# An antibody against pullulanase, one side chain at a time

A phenylalanine sits in a loop of our target, a pullulanase sequence from Bacillales, with a glycine on one side, an alanine on the other and acidic residues nearby. What should an antibody offer such a surface? Every complex we examine is a computed model, and every binding outcome is a prediction rather than a measurement.

The target: MEITGHTVELLNDPTGIIEGDRYEFFLDLDLDEEDELYTEGGVKLRVLFAAHDGREWIANYDFIEAATGKAMGFALEEDEEKEVLDYCRTHKDA

The starting antibody Fv: VH: QVQLVQSGAEVKKPGASVKVSCKGSGYTFTDHTMHWVRQAPGQRLEWIGEIYPKNGKTKYNQKFKGRVTLTVDISASTAYMELSSLRSEDTAVYYCARGLKSIRSLIWGQGTLVTVSS VL: DVVMTQSPLSLPVTPGEPASISCRSSQSLVDSYGMTYLNWYLQKPGQSPQLLIYGASYRASGVPDRFSGSGSGTDFTLKISRVEAEDVGVYYCMQNLQLPVTFGQGTKVEIK

Structure prediction before any mutation:
């Protein structure tokens, strides 16, 4: 799994109920054909990235089939989760 | 193509031990957990344990702890399950199964019948 | 241990008719990200189990779309919209959120 690009949006909370900032990322993934995640239409990872009081974490994520927008039900491994977290941390203002 | 090939059927007496092998091919053997599951006649599937070949780390179902040992031979891409102090209720088909981490599911071998009778 | 309970345990069906299998877990199968760790397997006569459904509702590669899974939390259903002769066998639900990995009792589907 390799992250090749992204889009990011800072989400507004006009109610003020949610503490901290929430960023919605869509990560473009490069996968080998032998990968369990592989599909011909491509795969994106939607990440709800949170930042509050110097803490940063993944609040939610979904693997999305790019051609259809449908969720794929795949889970991140622990090392992949750390890689995604680091990516979002360094790219939230881009 | 992923393939798990298990050793042949065994007949054992109570109190003996059995060692079942499972050779994996078509994937990087050290990158995936190997699980062991059994099914006695008319009973539900029972998870025995798992081993991570890269570091040899094991996790066992408490039911079998003390009687089961999981090992691997990385150079032969082969996993082993040894069950000791066999009893008649250990008569079952024993499966190895490779873990699919992203979806936490299993790809199964063909099964090995172990019969324990006096 | 998470207890998995299937019903029915025996399901005679007429080809072309729908079939439905229930699986209930003693604990939620949803992790902190909202991912569900409920799988369905089919063991055809003389074969090892094969994955049908993962994540409660996602079909594994190569599985016909007459198979569908639904449910969340602790209550799950496998449906076959129109049963075919090749669908006979024993269906199992499985959870792999918590160790030990646990299975339902199995549901034997057979043509009547």
């Amino acid at each position: 799994m390799e992250i090749t690009g992204h889009t990011v949006e800072l989400l507004n909370d006009p109610t003020g109920i949610i503490e901290g900032d929430r960023y919605e990322f869509f990560l473009d993934l490069d996968l080998d054909e032998e990968d369990e995640l592989y599909t011909e239409g491509g795969v994106k990872l939607r990440v709800l990235f949170a930042a509050h009081d110097g803490r940063e974490w993944i609040a939610n994520y979904d693997f999305i089939e790019a051609a259809t927008g449908k969720a794929m039900g795949f889970a991140l491994e622990e090392d992949e989760e750390k890689e995604v977290l680091d990516y979002c941390r360094t790219h939230k203002d881009a | 193509q992923v393939q798990l090939v298990q050793s042949g059927a065994e007949v054992k007496k109570p109190g003996a031990s059995v060692k079942v092998s499972c050779k994996g091919s078509g994937y990087t053997f050290t990158d995936h957990t190997m699980h062991w599951v059994r099914q006695a006649p008319g009973q539900r599937l029972e998870w025995i344990g798992e081993i991570y070949p890269k570091n040899g780390k094991t996790k066992y179902n408490q039911k079998f702890k003390g009687r089961v040992t999981l090992t691997v031979d990385i150079s032969a891409s082969t996993a082993y399950m040894e069950l000791s102090s066999l009893r008649s209720e250990d008569t079952a088909v024993y499966y190895c199964a490779r873990g699919l981490k992203s979806i936490r599911s299993l790809i199964w071998g063909q099964g090995t019948l172990v019969t324990v009778s006096s | 241990d998470v207890v998995m309970t299937q019903s029915p345990l025996s399901l005679p069906v007429t080809p072309g008719e729908p079939a439905s299998i229930s699986c209930r877990s003693s604990q939620s199968l949803v992790d902190s990200y909202g991912m569900t760790y409920l799988n369905w397997y089919l063991q055809k006569p003389g074969q090892s189990p094969q994955l049908l459904i993962y994540g409660a509702s996602y079909r594994a590669s190569g599985v016909p779309d007459r198979f569908s899974g639904s449910g969340s939390g602790t209550d799950f259903t496998l449906k076959i919209s129109r049963v075919e002769a090749e669908d006979v066998g024993v269906y199992y639900c499985m959870q792999n959120l918590q160790l030990p990995v646990t299975f339902g009792q199995g549901t034997k589907v057979e043509i009547k």

Numbering runs sequentially along each chain, without an antibody scheme. Antibody residues are marked heavy or light, and all other numbered residues are the target's, including our phenylalanine, Phe74. Each mutant is compared with its parent, the best design so far, and a change carries forward only when its mutant becomes the parent.

## Heavy CDR-H3 and the light-chain tyrosines

Heavy Ile103, in CDR-H3, rests against Phe74. Does heavy Ile103→Trp enhance binding? No, it reduces predicted binding. The mutant has no reliable pose, so we can only suspect that an indole is too bulky for the space beside the target's ring.

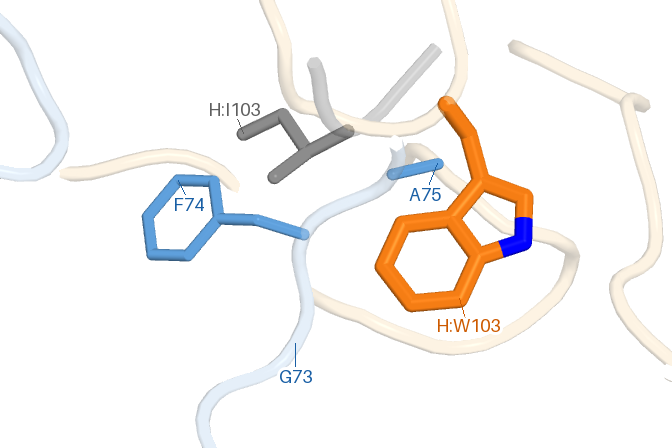
Heavy Ile103→Trp beside Gly73, Phe74 and Ala75, with the old side chain gray, the new one orange and the target's residues blue. Dashes in these pictures mark polar contacts in a single prediction; the text counts only contacts that most of the models share.

Heavy Arg98, in the same loop, forms a salt bridge with Glu36. Tighter or looser after heavy Arg98→Tyr? Far looser, by prediction. No dependable pose emerges, but a neutral tyrosine cannot replace a charge pair, which probably accounts for the loss.

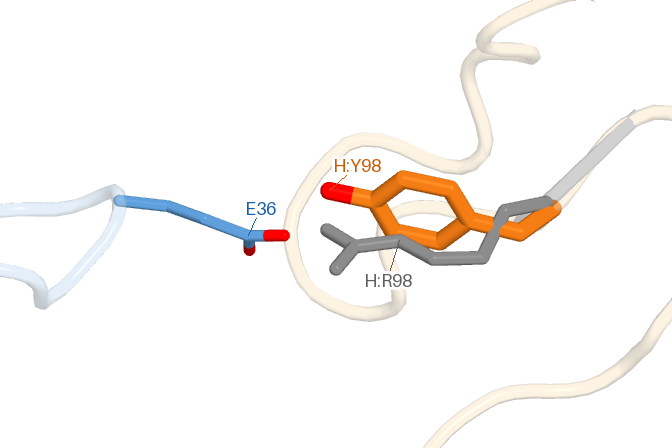
Heavy Arg98→Tyr laid onto the parent's pose, near Glu36.

Heavy Leu100 also touches Glu36. Does heavy Leu100→Arg retain, exceed or fall short of the parent's binding? It is predicted to fall short. We might expect a salt bridge, but the pose is uncertain and offers no explanation. A nearby acid does not guarantee that arginine will help.

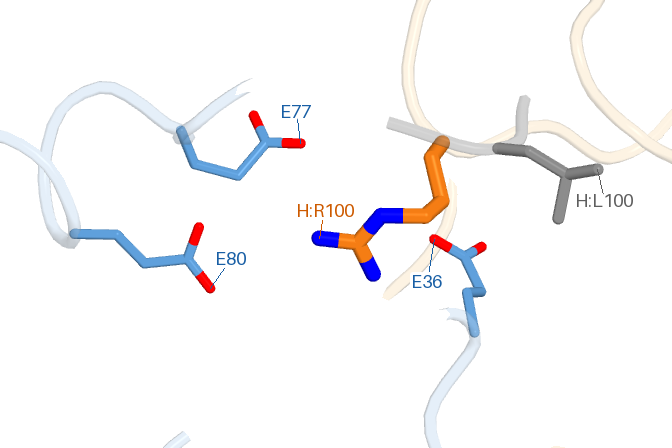
Heavy Leu100→Arg laid onto the parent's pose, with Glu36, Glu77 and Glu80.

Light Tyr58, in CDR-L2, lies against Met72 and Gly73. Could light Tyr58→Phe cost the antibody some grip? No, the modelled grip stays about as before. The ring keeps both contacts, suggesting that the hydroxyl is dispensable. Heavy Lys101 gains a salt bridge to Glu80, with no evident net benefit.

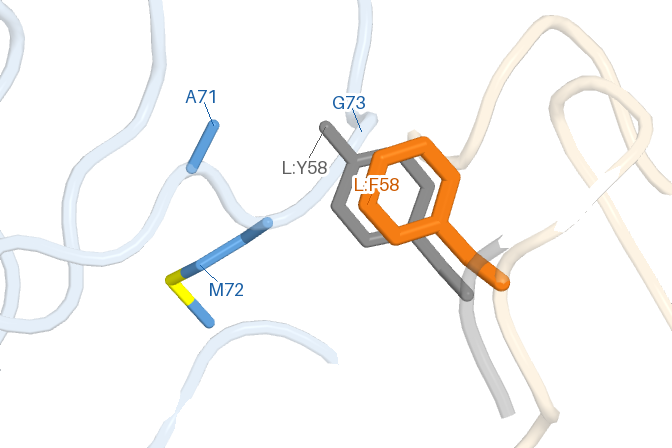
Light Tyr58→Phe beside Ala71, Met72 and Gly73.

Back in CDR-H3, heavy Lys101 leans on Glu77. What happens to binding with heavy Lys101→Tyr? It is expected to drop sharply. The mutant cannot be placed with confidence. Perhaps this particular parent depends on a flexible, positive side chain near the target's acids.

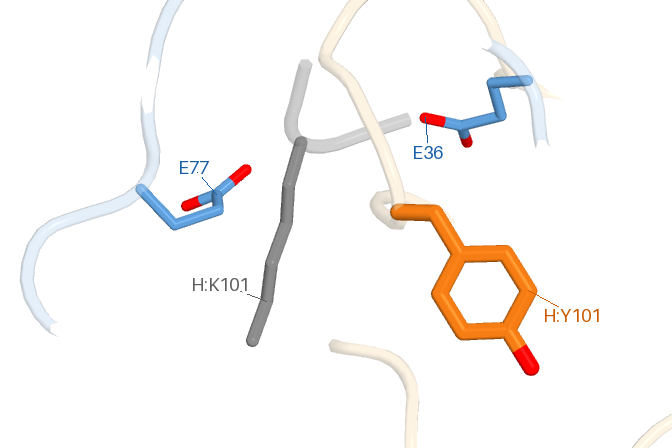
Heavy Lys101→Tyr laid onto the parent's pose, near Glu36 and Glu77.

Light Tyr33, in CDR-L1, touches the strand residues Ile58 and Tyr61 and hydrogen-bonds to Glu81 in a helix. Does light Tyr33→Trp enhance binding? No, computed binding is reduced. Lacking a trustworthy pose, we can only infer that the larger ring fits poorly or that the hydroxyl's bond is missed.

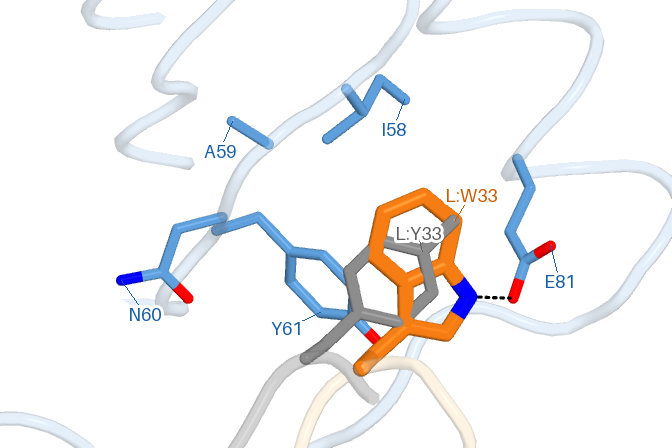
Light Tyr33→Trp among Ile58, Tyr61 and Glu81.

## The heavy chain along the acidic loop and Phe74

Heavy Ser102 makes backbone hydrogen bonds to Ala75 and Glu77. Tighter or looser after heavy Ser102→Arg? Tighter, the prediction says, and this mutant becomes the parent. The arginine keeps those bonds, adds a backbone hydrogen bond with Glu36, forms salt bridges with Asp35 and Glu80, and lies along Leu37 and Phe74. Light Met35 now reaches Phe74 too. Arginine seems to suit this spot twice over, with a hydrocarbon stem for the nonpolar residues and a charged tip for the acids.

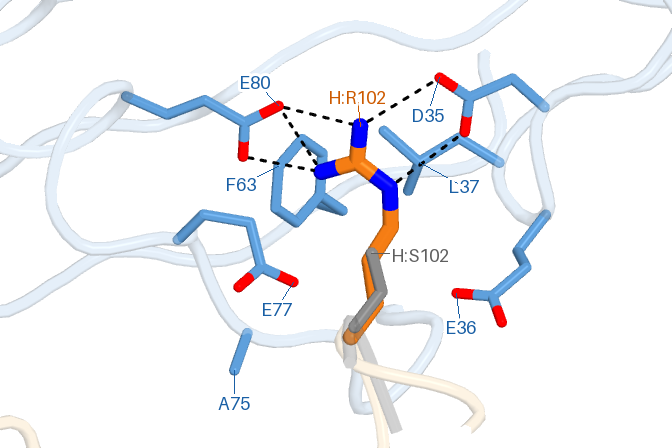
Heavy Ser102→Arg among Asp35, Glu36, Leu37, Ala75, Glu77 and Glu80.

Heavy Arg102 now spans Asp35 and Glu80. Does heavy Arg102→Asp retain, exceed or fall short of the parent's binding? It falls far short in the prediction. There is no convincing pose, but the likely trouble is a short, negative side chain facing acids that repel it.

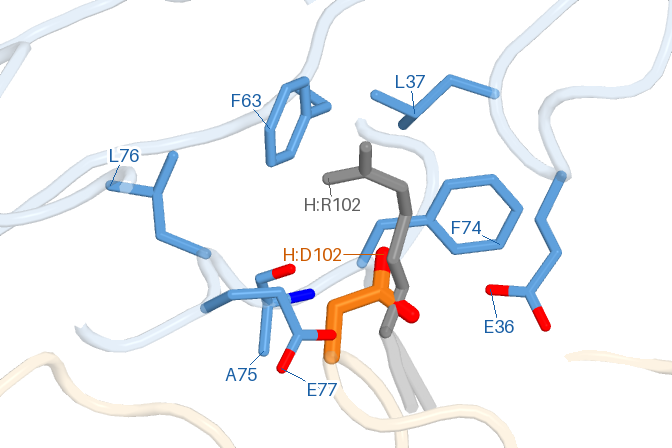
Heavy Arg102→Asp laid onto the parent's pose, near Glu36, Leu37, Phe74 and Glu77.

Next door, heavy Ile103 still meets Phe74. Could heavy Ile103→Asp cost some grip? Yes, the predicted grip loosens. Aspartate touches the same ring, but a carboxylate gives up water reluctantly and makes a poor partner for it. Recalling the tryptophan, we can infer a preference for a moderately sized, nonpolar side chain.

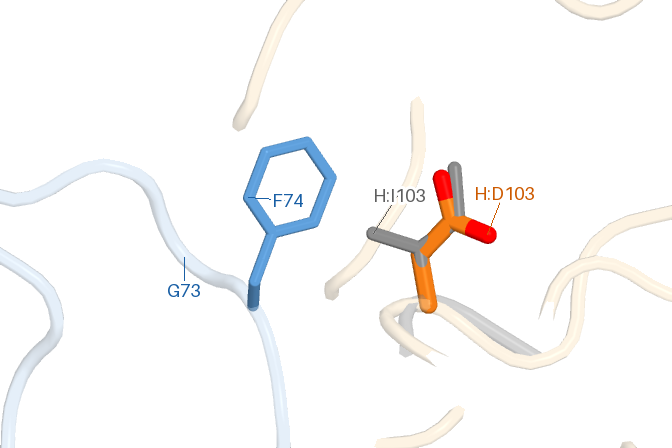
Heavy Ile103→Asp beside Gly73 and Phe74.

Heavy Lys101 rests on Glu77 in this parent as well. What happens to binding with heavy Lys101→Tyr now? It is predicted to stay about level, so the lysine remains. The tyrosine touches Leu76 and Glu77 and hydrogen-bonds to the Leu76 backbone. Heavy Arg102 gains a bond to the Ala75 backbone, while light Tyr37 loses touch with that residue. Plausibly, heavy Arg102 anchors the loop well enough to absorb a change that is very costly without it.

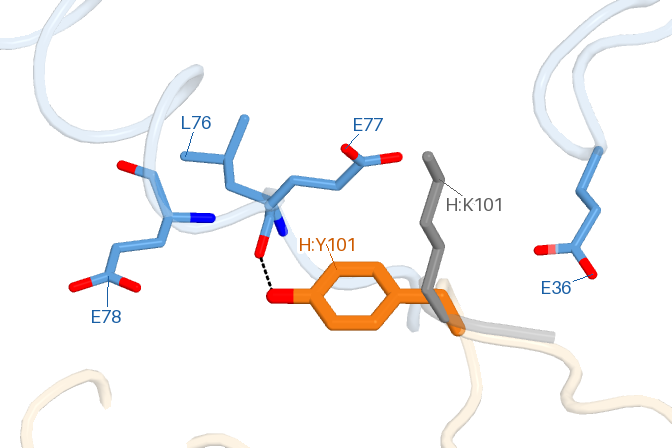
Heavy Lys101→Tyr with Glu36, Leu76, Glu77 and Glu78.

Heavy Thr28, in CDR-H1, only grazes Glu34. Does heavy Thr28→Gln enhance binding? No, predicted binding is essentially unaltered. Despite its longer reach, glutamine finds no lasting contact, so there seems to be little lost and nothing gained.

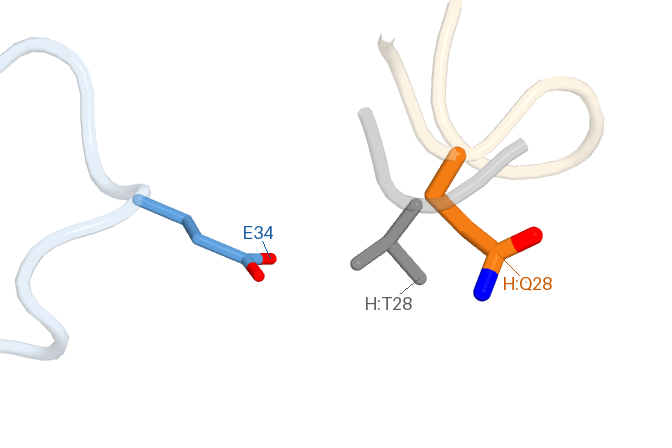
Heavy Thr28→Gln near Glu34.

## CDR-L1 and CDR-H3 on either side of Ala75

Light Tyr37, in CDR-L1, sits against Ala75. Tighter or looser after light Tyr37→Phe? Tighter in the model, and we take this mutant as the parent. Phenylalanine touches the same alanine, so the contacts do not explain the gain. One possibility is that a plain ring suits the alanine's methyl group without burying an unpaired hydroxyl.

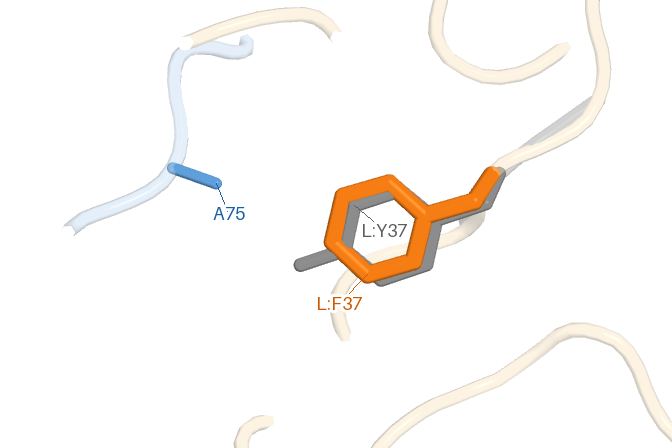
Light Tyr37→Phe beside Ala75.

Light Met35, in the same loop, touches Tyr61, Gly73 and Phe74. Does light Met35→Lys retain, exceed or fall short of the parent's binding? It is predicted to exceed it, and becomes the parent in turn. Lysine lies against Tyr61 and Ala75, hydrogen-bonds to the Tyr61 backbone and forms a salt bridge with Asp62.

The pose also shifts. Heavy Arg98 trades Glu36 for Asp35, heavy Leu100 leaves Glu36, and heavy Lys101 leaves Glu77. Heavy Thr28 gains a backbone hydrogen bond with Glu34, though heavy Asp31 brings a like charge close to that acid. The lysine's polar contacts probably help, but we cannot separate their effect from the rearrangement.

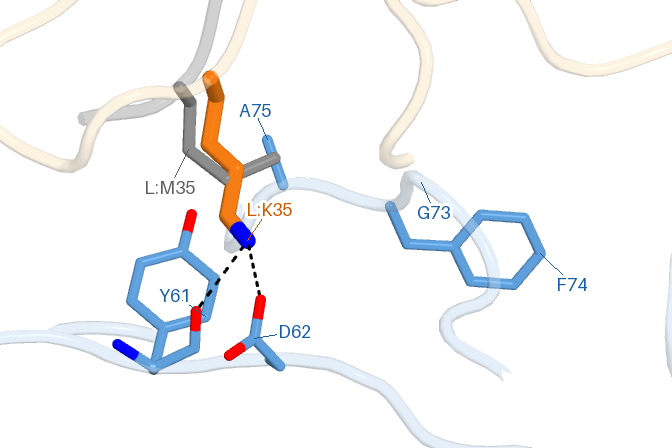
Light Met35→Lys among Tyr61, Asp62, Gly73, Phe74 and Ala75.

Heavy Leu100 now rests on Asp35. Could heavy Leu100→Val cost some grip? No, the computed grip is much as before. Valine merely brushes Glu36, and heavy Lys101 regains Glu77. The leucine's contact appears to be minor or easily compensated.

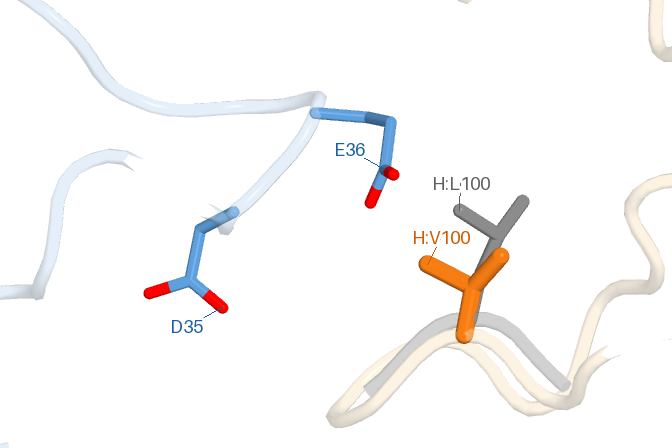
Heavy Leu100→Val near Asp35 and Glu36.

Light Lys35 holds Asp62 and the Tyr61 backbone. What happens to binding with light Lys35→Phe? It is expected to go down. The ring lies against Tyr61, Phe74 and Ala75 but makes neither polar bond. Heavy Arg98 and heavy Leu100 move back from Asp35 to Glu36, and heavy Arg102 takes up Asp35. Nonpolar contact alone apparently cannot replace what the lysine's amino group provides.

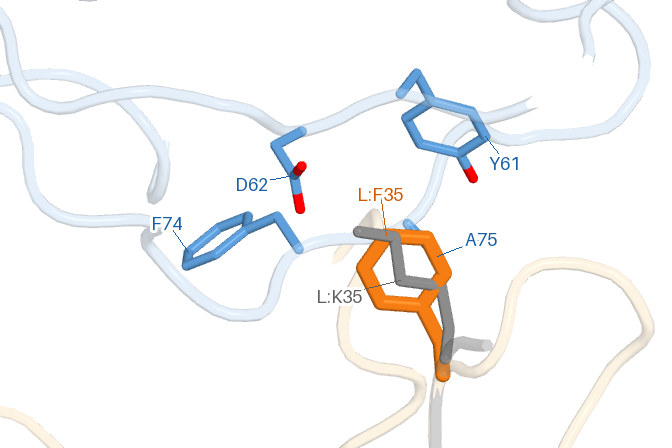
Light Lys35→Phe among Tyr61, Asp62, Phe74 and Ala75.

## CDR-H3 and the stretch from Leu31 to Leu37

In this parent, heavy Arg102 pairs with Asp32, Glu33 and Glu80 and lies against Phe63 and Phe74. Does heavy Arg102→Leu enhance binding? No, it reduces predicted binding. Leucine keeps the backbone bond to Ala75 and nestles among Leu31, Leu37, Phe63 and Phe74, but the salt bridges vanish. Heavy Leu100 also leaves Asp35, and heavy Asp31 parts from Glu34. With serine, aspartate and leucine all trailing arginine, positive charge on a long stem looks like the best match.

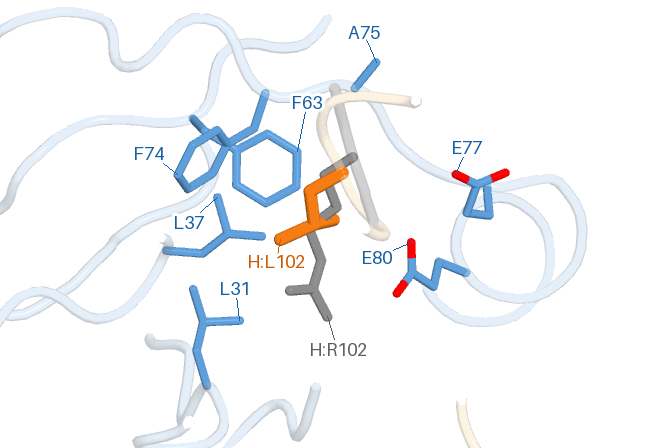
Heavy Arg102→Leu among Leu31, Leu37, Phe63, Phe74 and Glu80.

Return to heavy Leu100, against Asp35. Tighter or looser after heavy Leu100→Tyr? Neither, really, by prediction, and the parent stays. Tyrosine touches both Asp35 and Leu37, and light Ser61 picks up Glu36. Since smaller and larger neutral residues fare alike here, size seems to matter little.

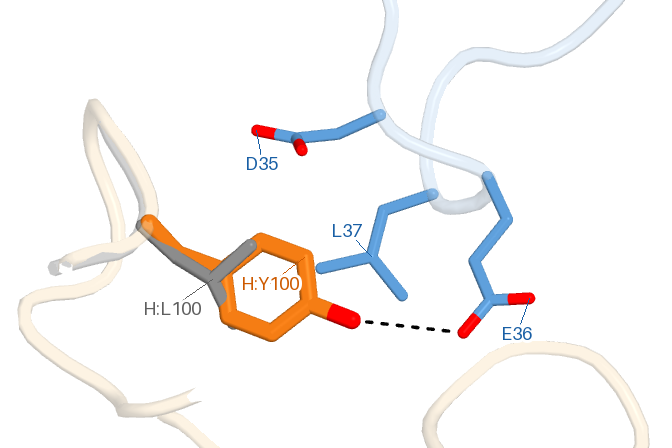
Heavy Leu100→Tyr beside Asp35, Glu36 and Leu37.

Heavy Arg98 makes its salt bridge with Asp35 in this parent. Does heavy Arg98→Tyr retain, exceed or fall short of the parent's binding? It is predicted to fall far short. Tyrosine finds no stable partner, the pose shifts, and heavy Thr28 loses its hydrogen bonds to Glu34. Heavy Lys101 reaches Glu77 and heavy Arg102 reaches Asp35 and Glu36, without making up the difference. A large loss in two different parents suggests that this charge pair helps set the antibody in place.

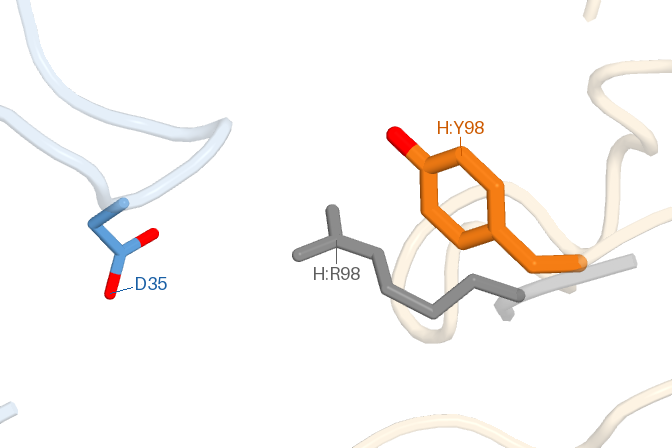
Heavy Arg98→Tyr near Asp35.

## The whole interface

The best design of the series carries heavy Ser102→Arg, light Tyr37→Phe and light Met35→Lys. It is predicted to bind far better than the start, and its interface is modelled with confidence.

Its sequence: VH: QVQLVQSGAEVKKPGASVKVSCKGSGYTFTDHTMHWVRQAPGQRLEWIGEIYPKNGKTKYNQKFKGRVTLTVDISASTAYMELSSLRSEDTAVYYCARGLKRIRSLIWGQGTLVTVSS VL: DVVMTQSPLSLPVTPGEPASISCRSSQSLVDSYGKTFLNWYLQKPGQSPQLLIYGASYRASGVPDRFSGSGSGTDFTLKISRVEAEDVGVYYCMQNLQLPVTFGQGTKVEIK

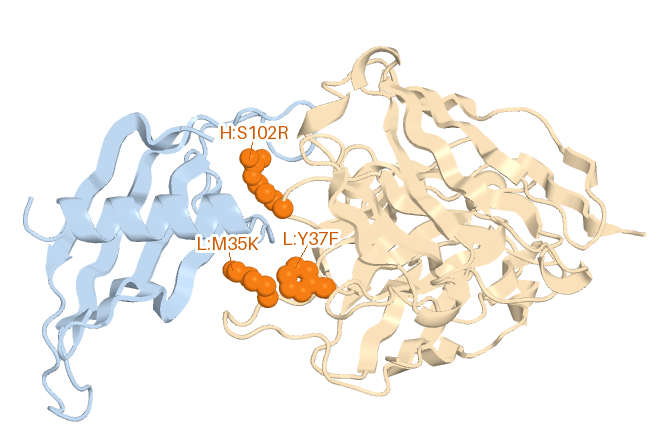
The whole final complex, with the target pale blue, the antibody pale orange and the side chains that differ from the start as orange spheres.

So what does this target want? The predictions favor long, positive side chains at particular places: heavy Arg98 facing Asp35, heavy Arg102 reaching past Phe74 to Asp32, Glu33 and Glu80, and light Lys35 meeting Asp62. Between them, they favor well-fitted nonpolar contact, with heavy Ile103 on Phe74 and light Phe37 on Ala75. Light Tyr33 supplies both a ring for the strand and a hydroxyl for Glu81.

There is more freedom at light 58, where tyrosine and phenylalanine both serve, and at heavy 100, which accepts neutral residues of different sizes. Heavy 28 accepts glutamine in the parent tested, while heavy 101 tolerates tyrosine only with heavy Arg102 beside it.

The predictions argue against giving up the charge at heavy 98, heavy 102 or light 35, against aspartate at heavy 102 or 103, and against tryptophan at heavy 103 or light 33. Nor do they reward positive charge everywhere, as arginine at heavy 100 shows in the starting design. On this acidic surface, they favor charge placed where the side chain can both fit and pair.